# Substitutions in a minibinder against peptidyl-tRNA hydrolase

The target, peptidyl-tRNA hydrolase from Thripinae (possibly a single domain of it): MIDTIFVGAGGLLAGFMLGSPTSRRIFQTLWYRKAVLSNEKIKLVIVVRTDVGMTAGKIAAQSAHAAVEAYRAAEEQAPTLLKLWLNSGQQKVVVRSDTPGERGLMDFVQKAKSKGIITSSIKDAGHTQVKRGTLTAVGIGPGPESLINEVTARLRIY

The starting binder, 66 residues long: GLSEEQKRQLREQAPIDIKLMPEFVKEVKEKAKGLSGEERRRFLRMAAVFLKGYADIVIEDLKLAQ

Computed backbone of the complex, before any changes:
């Protein structure tokens, strides 16, 4: 439905909707009401890079940062969604990117944004395993599981 | 037709914020200032269709809050 609205309304309305905080909150309200009626889970997916030599401990740390940033993004952009996610167990899944590089992560972000899904990004602070400012993980959601799965379902759990 | 349980779930878990409607109208008006001709007309028409869809849901929600 939301994808159909973006396509059917033409690029001008879709561009406006993506740039308007109020429009995003309206879309999110509509989607979340649909999710409530269908008893749908609210899900956060964290996509981590596997091509930068991060140890499991580093991936765990970056995933934790991503969850915090996703919370902050939801708090600012979709407080009703945040309540639904928190009250339904805060489902979080860490998955491996299947597309190398920062561009690979940004492709997931752009696909999520085109569907009105909240996104967040985690860049490394310059610790030993990766260059400072390297994009290492992105958060996709929190959002209705069906929408999140349209972006991330093909990815393997880390 | 929603069941009474579905109505309760919507009110508790996904309440509508009616104040977003006037804010949306304000943002549409501001964007339209940079448009002209058929582009502006098409934008306003589509925004109106979207707003009407949201308003219909708000009205239905208000009827269910009895």

The site is largely helical. It includes a hydrophobic stretch around target L12, L13, F16 and M17, polar groups at target S20, T22, S23 and T29, and a region around target Y32, V36 and T80. However plausible they look, all structures and binding effects here are computed, not measured.

Each variant is built on the current lead and compared with it. The first lead is the starting binder, which has no reliably predicted pose. Residues belong to the binder unless marked as the target's.

## Variant 1

Q9->M: keep or toss, going by predicted binding?

Keep; predicted binding improves greatly. A defined pose emerges, with M9 in helix 1 resting against target V36. Trading a polar amide for a flexible, nonpolar side chain probably suits that valine. This variant becomes the current lead.

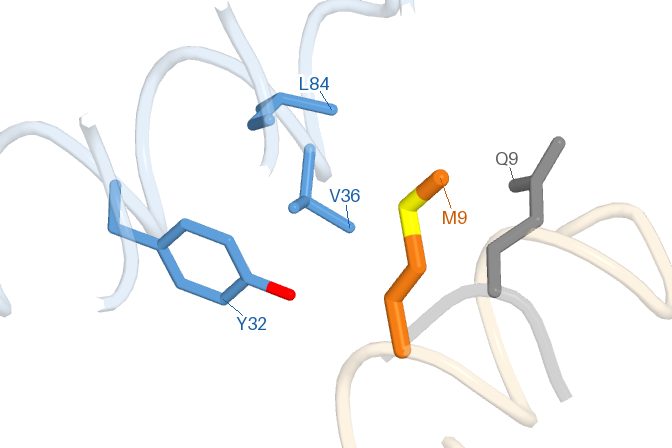
Q9->M near target Y32, V36 and L84, with the old side chain gray, the new one orange and target residues blue. In every panel, a dashed line is a polar contact in that particular model; some don't hold up in repeat predictions, and the text doesn't count them.

## Variant 2

Is F50->V predicted to be affinity-enhancing, affinity-reducing or neutral?

Roughly neutral, so the lead stands. In helix 2, F50 lies against target F6, L13 and I26, whereas valine meets target I5 and M17. The new hydrophobic contacts may offset the lost ones.

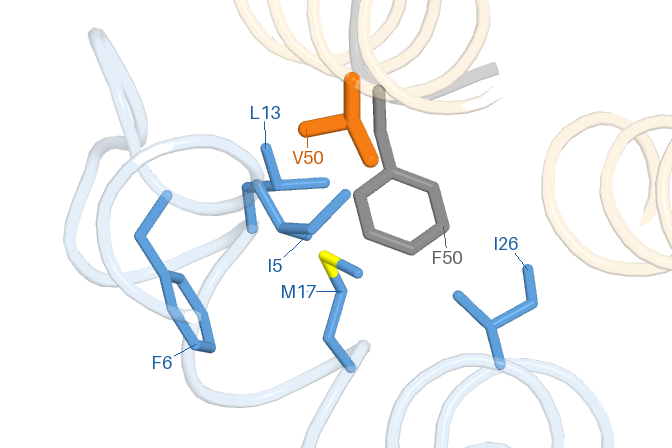
F50->V among target I5, F6, L13, M17 and I26.

## Variant 3

K31->S: good idea or bad idea for predicted binding?

Bad idea; predicted binding drops sharply. K31 in helix 1 leans on target F16, and with serine the pose becomes uncertain. Lysine's long hydrocarbon stem probably covers the ring in a way serine cannot.

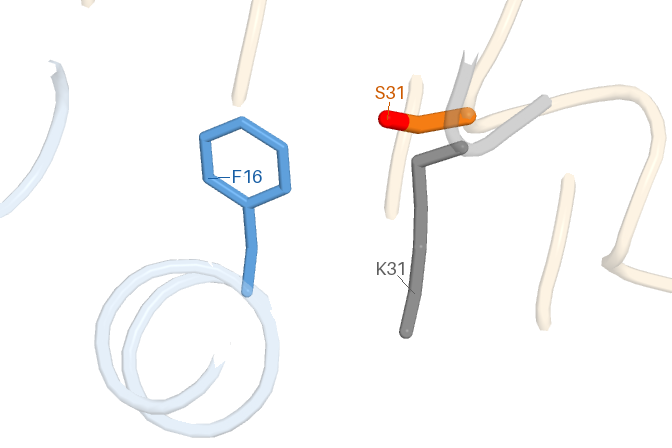
K31->S beside target F16, overlaid on the lead's pose.

## Variant 4

Is M46->R expected to bind better than, worse than or the same as the current lead?

Much worse. M46 in helix 2 nestles against target A9 and L12. The variant docks differently, with arginine hydrogen-bonding to target N39, S88 and the backbone of target E40. The original nonpolar patch seems a poor home for a charge.

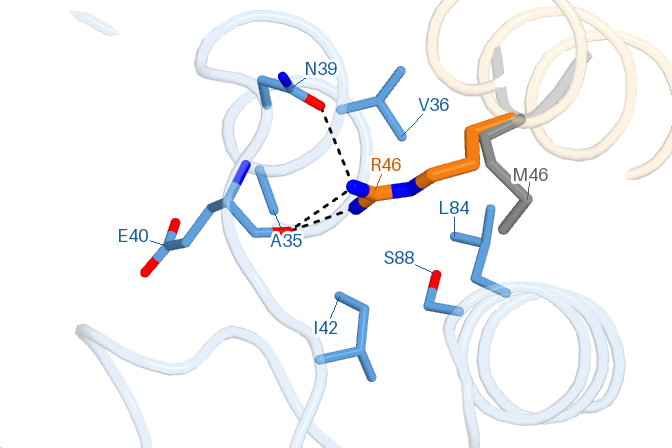
M46->R near target N39, E40 and S88, with the old binder overlaid on the new pose.

## Variant 5

V28->K + F50->M + D56->F: keep or toss, going by predicted binding?

Toss; predicted binding worsens. K28 retains valine's contact with target F16 and adds hydrogen bonds to target S20 and S23. M50 meets target L13, F16 and M17, losing target F6 and I26. F56 reaches target I2, which I57 stops touching, whereas aspartate had no lasting partner. These contacts do not explain the decline or single out a cause.

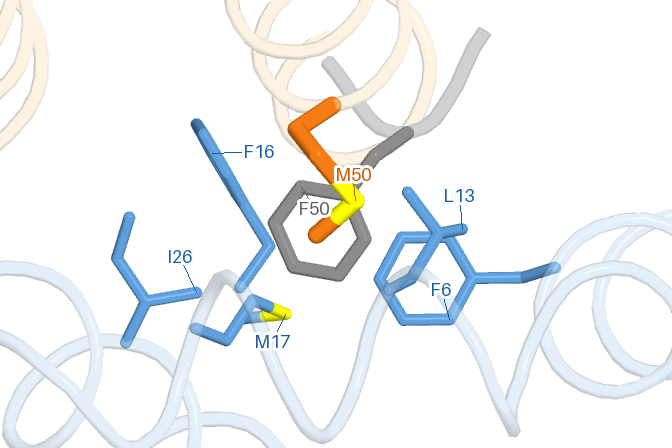
F50->M among target F6, L13, F16, M17 and I26.

## Variant 6

Does L20->Y enhance predicted affinity, reduce it or leave it alone?

It leaves it about the same, and the lead is unchanged. Tyrosine in helix 1 keeps leucine's contacts with target R25 and I26 and adds target T22 and T29. There appears to be room for a ring, but no reward.

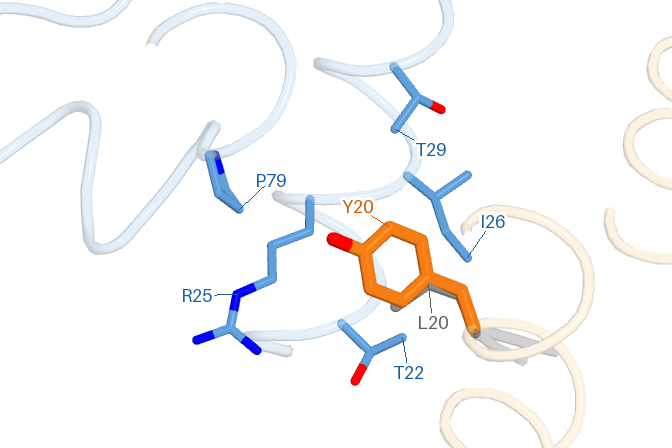
L20->Y beside target T22, R25, I26 and T29.

## Variant 7

Q6->L + D56->E + E60->K: good idea or bad idea for predicted binding?

Bad idea; predicted affinity falls steeply. No dependable pose remains. Q6 touches target V36 and hydrogen-bonds to its backbone, a bond leucine's side chain cannot make. D56 and E60 have no regular partners, so Q6->L is the natural suspect, although it is not tested alone.

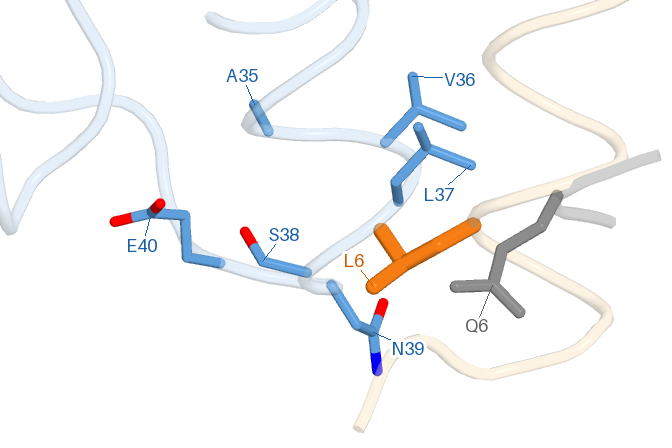
Q6->L near target V36 and L37, overlaid on the lead's pose.

## Variant 8

Is predicted binding better, worse or the same with L10->N + F24->P + F43->L?

Far worse. The pose is no longer well defined. In the lead, L10 covers target V36, F24 meets target F16 and I26, and F43 also meets target F16. Asparagine adds polarity, proline can distort helix 1, and leucine removes a ring; any could contribute.

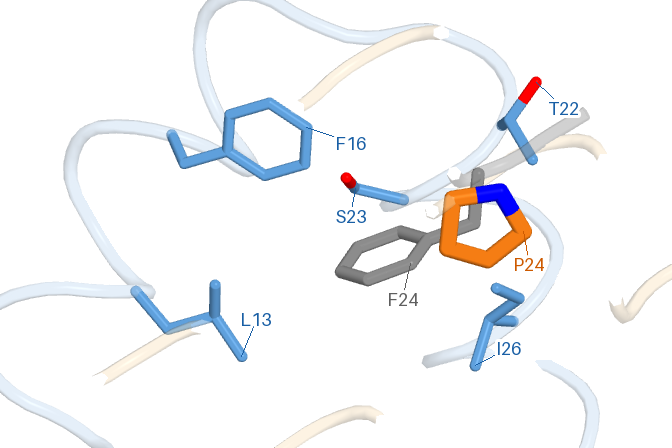
F24->P near target F16 and I26, overlaid on the lead's pose.

## Variant 9

Y54->L: keep or toss, going by predicted binding?

Toss; predicted binding worsens greatly. Leucine in helix 2 preserves tyrosine's contact with target I26 and adds target L30, while D61 loses touch with target R33. Tyrosine's size or shape may help seat the helix, but the contacts hardly explain so large a drop.

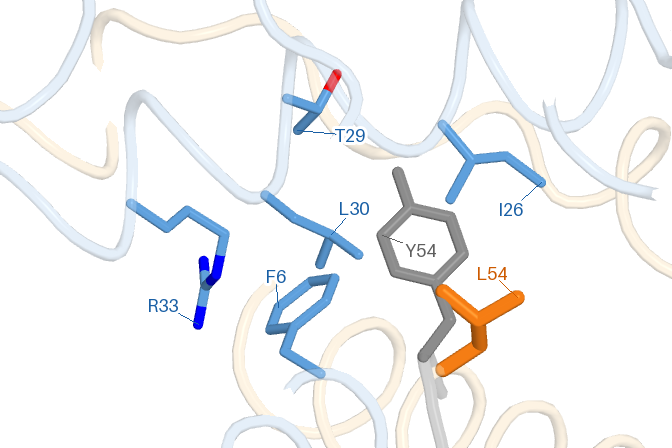
Y54->L near target I26, L30 and R33.

## Variant 10

How does L20->Q + E27->L + F50->L classify: predicted to enhance affinity, reduce it or neither?

Strongly affinity-reducing in the prediction. The binder has no convincing placement. E27 in helix 1 hydrogen-bonds to target S20 and T22, which leucine cannot do. Glutamine also brings polarity to where L20 meets target R25 and I26, and position 50 loses its ring, so the cause is unresolved.

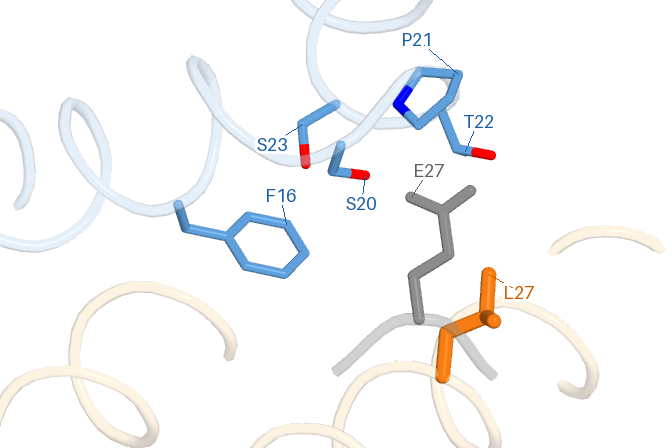
E27->L near target S20, T22 and S23, overlaid on the lead's pose.

## Variant 11

E27->N: good idea or bad idea for predicted binding?

Bad idea; predicted binding plunges. The pose is again uncertain. Asparagine can form hydrogen bonds but is shorter and uncharged, suggesting that target S20 and T22 need glutamate's reach, its carboxylate or both.

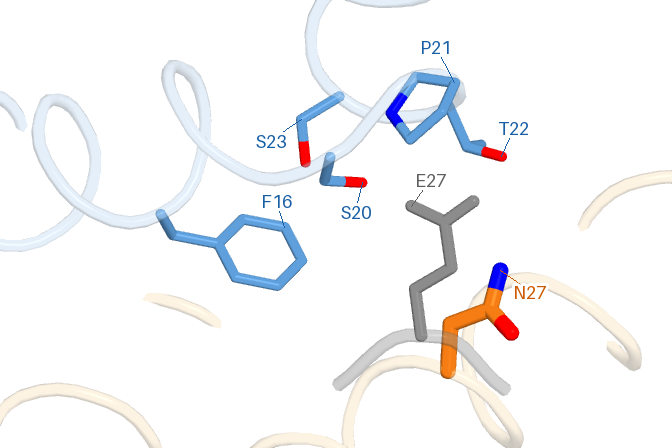
E27->N near target S20, T22 and S23, overlaid on the lead's pose.

## Variant 12

Should L2->I + L10->F + Y54->I bind better than, worse than or the same as the current lead?

Worse, by prediction. In the opening loop, I2 only grazes target L37, which leucine contacts properly. F10 spans target V36 and L37, and I54 meets target I26 and L30. Q13 loses its hydrogen bond to target T80. Removing Y54 may matter, as in variant 9, but the effects cannot be separated.

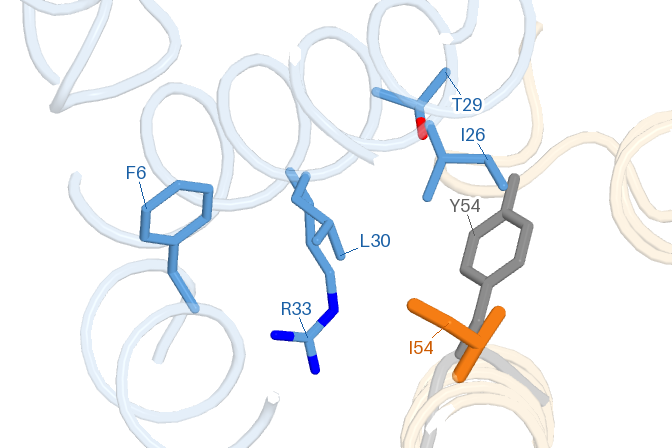
Y54->I near target I26 and L30.

## Variant 13

Q13->Y: keep or toss, going by predicted binding?

Toss; predicted binding is much weaker. Q13 in helix 1 sits against target Y32 and T80, hydrogen-bonding to the latter. Tyrosine instead meets target K83 and L84 and bonds to target N87. The pose shifts and Q6 lets go of target V36, suggesting that the ring is too bulky for glutamine's niche.

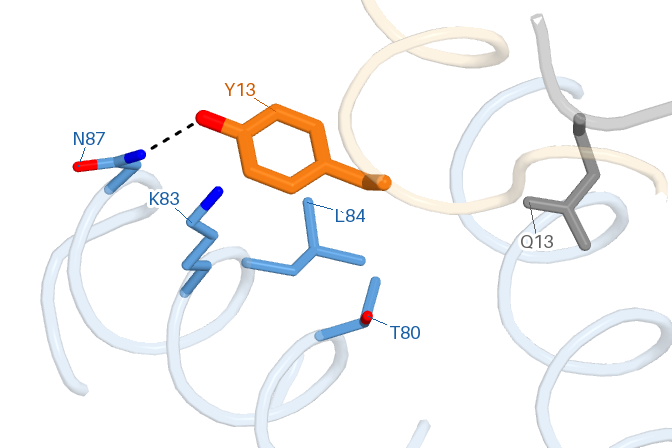
Q13->Y near target T80, K83, L84 and N87, with the old binder overlaid on the new pose.

## Variant 14

Is L10->Y computed to be affinity-enhancing, affinity-reducing or neutral?

Affinity-reducing. Tyrosine extends leucine's contact with target V36 to target R33 and L37, but L2 loses target L37 and I57 loses target I2. The larger side chain may displace useful packing, a cost that new salt bridges elsewhere apparently do not repay.

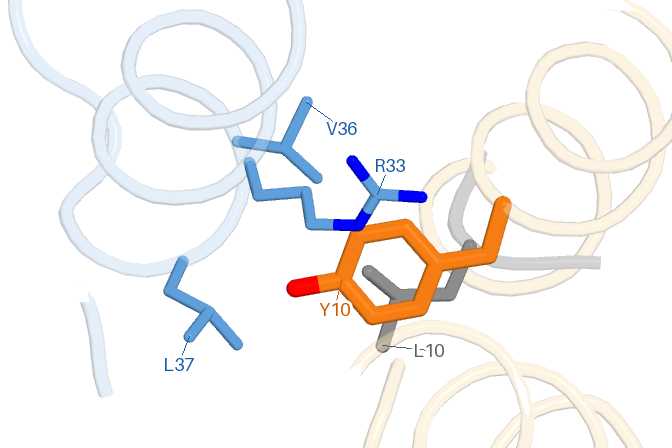
L10->Y beside target R33, V36 and L37.

## Variant 15

F24->I + V49->L + F50->M: good idea or bad idea for predicted binding?

Good idea; predicted affinity rises, and this becomes the current lead. I24 keeps target I26 and exchanges target F16 for S23. Position 49 goes from brushing target I5 to having no lasting contact. M50 keeps target I26 and trades target F6 and L13 for M17.

Elsewhere, E12 gains a salt bridge to target K83, Q13 a hydrogen bond to target T29, and M9 a backbone hydrogen bond to target Y32. Replacing two rings with aliphatic side chains may let the helices settle better, but no single substitution can take the credit.

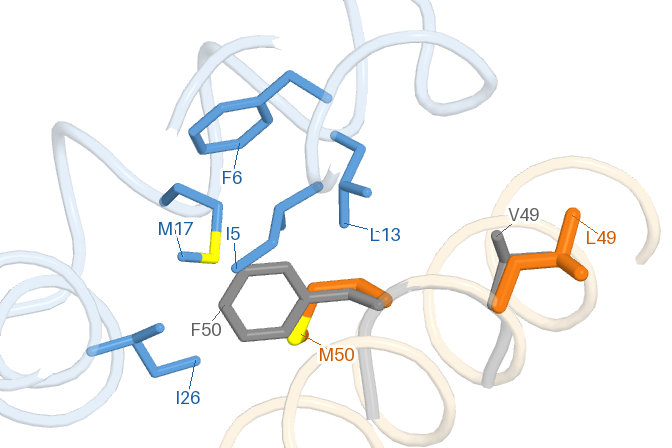
F50->M and V49->L near target I5, F6, L13, M17 and I26.

## Variant 16

Is D17->G predicted to bind better than, worse than or the same as the current lead?

Far worse. D17 touches and hydrogen-bonds to target T29, and with glycine no reliable pose is found. Glycine removes that bond and may also loosen helix 1.

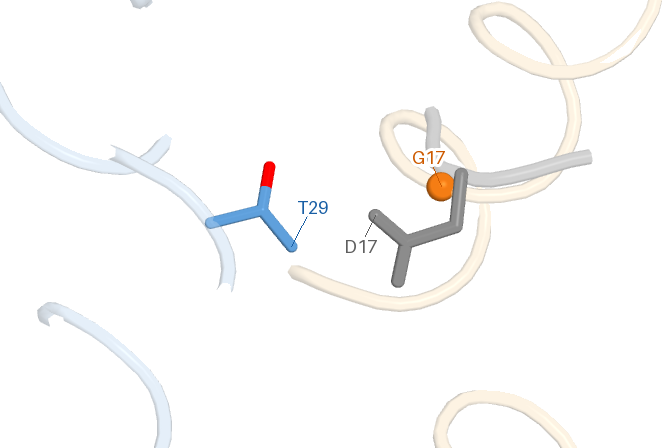
D17->G beside target T29, overlaid on the lead's pose.

## Variant 17

E23->A: keep or toss, going by predicted binding?

Either; predicted binding hardly moves, and the lead stays. Both residues only skim target T22, so this helix 1 side chain probably contributes little.

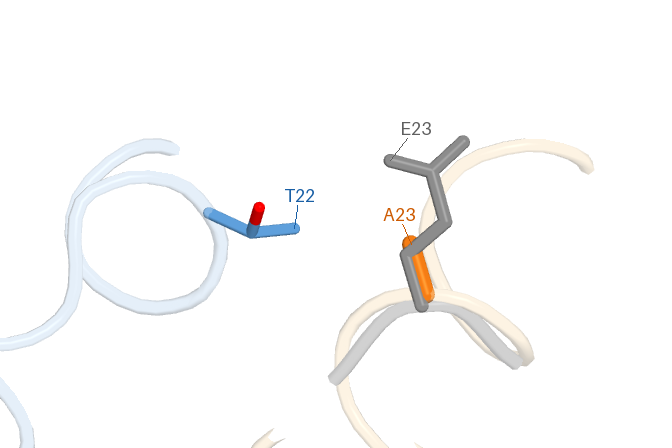
E23->A beside target T22.

## Variant 18

Would the predictions class L35->V as affinity-enhancing, affinity-reducing or neutral?

Essentially neutral, and it is not carried forward. This loop position makes only glancing contact with target L12 before and after, so shortening it likely costs little.

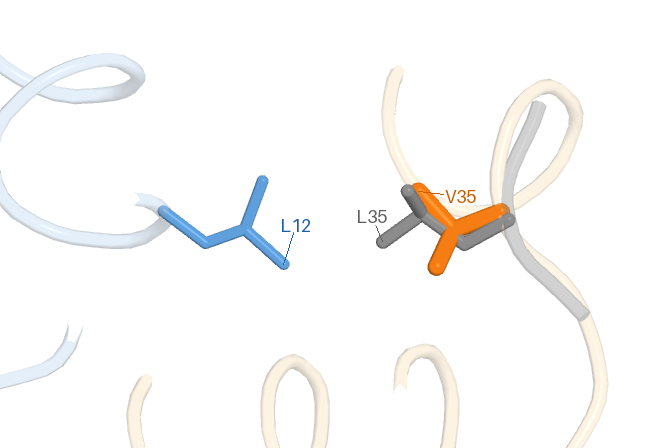
L35->V beside target L12.

## Variant 19

Q13->E + I16->H + F43->N: good idea or bad idea for predicted binding?

Bad idea; predicted binding drops. E13 keeps glutamine's hydrogen bonds to target T29 and T80, and H16 presses on target P79 and T80, which isoleucine only brushes. N43 gives up phenylalanine's contacts with target L12 and F16, merely grazing target L18. The pose shifts, and E27 and V28 also leave target F16. Uncovering that ring is a plausible cause, though not an isolated one.

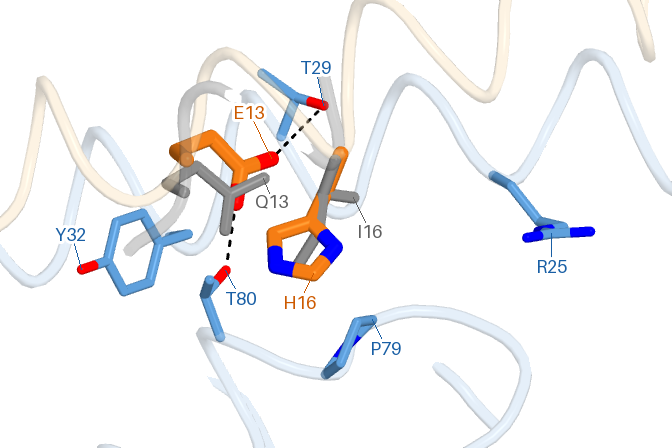
Q13->E and I16->H near target T29, Y32, P79 and T80.

## What this target wants

The best design is variant 15, carrying Q9->M + F24->I + V49->L + F50->M. It has a confidently modelled interface and is predicted to bind far better than the starting binder.

Its sequence: GLSEEQKRMLREQAPIDIKLMPEIVKEVKEKAKGLSGEERRRFLRMAALMLKGYADIVIEDLKLAQ

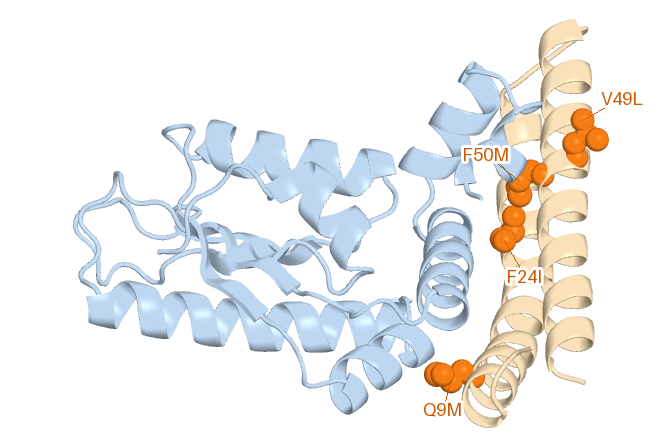
The final complex, with the target pale blue, the binder pale orange and side chains that differ from the start shown as orange spheres.

The predictions favor nonpolar cover for the target's hydrophobic patches. M9, the largest single gain, joins L10 on target V36. V28, the stem of K31 and F43 surround target F16. M46 lies on target G8, A9 and L13, while I24, M50 and Y54 gather around target I26.

They also favor polar side chains of the right reach: Q6 for the backbone of target V36, Q13 for target T29 and T80, D17 for target T29, and E27 for target S20, T22 and S23. E12 and D61 form salt bridges with target K83 and R33, though neither position is tested.

Positions 20, 23, 35 and 50 tolerate at least some change. The predictions argue against tyrosine at 10 or 13, arginine at 46, leucine at 54, and shortening D17, E27 or K31. Extra contacts alone are a poor guide, since several variants gain them and still lose predicted affinity.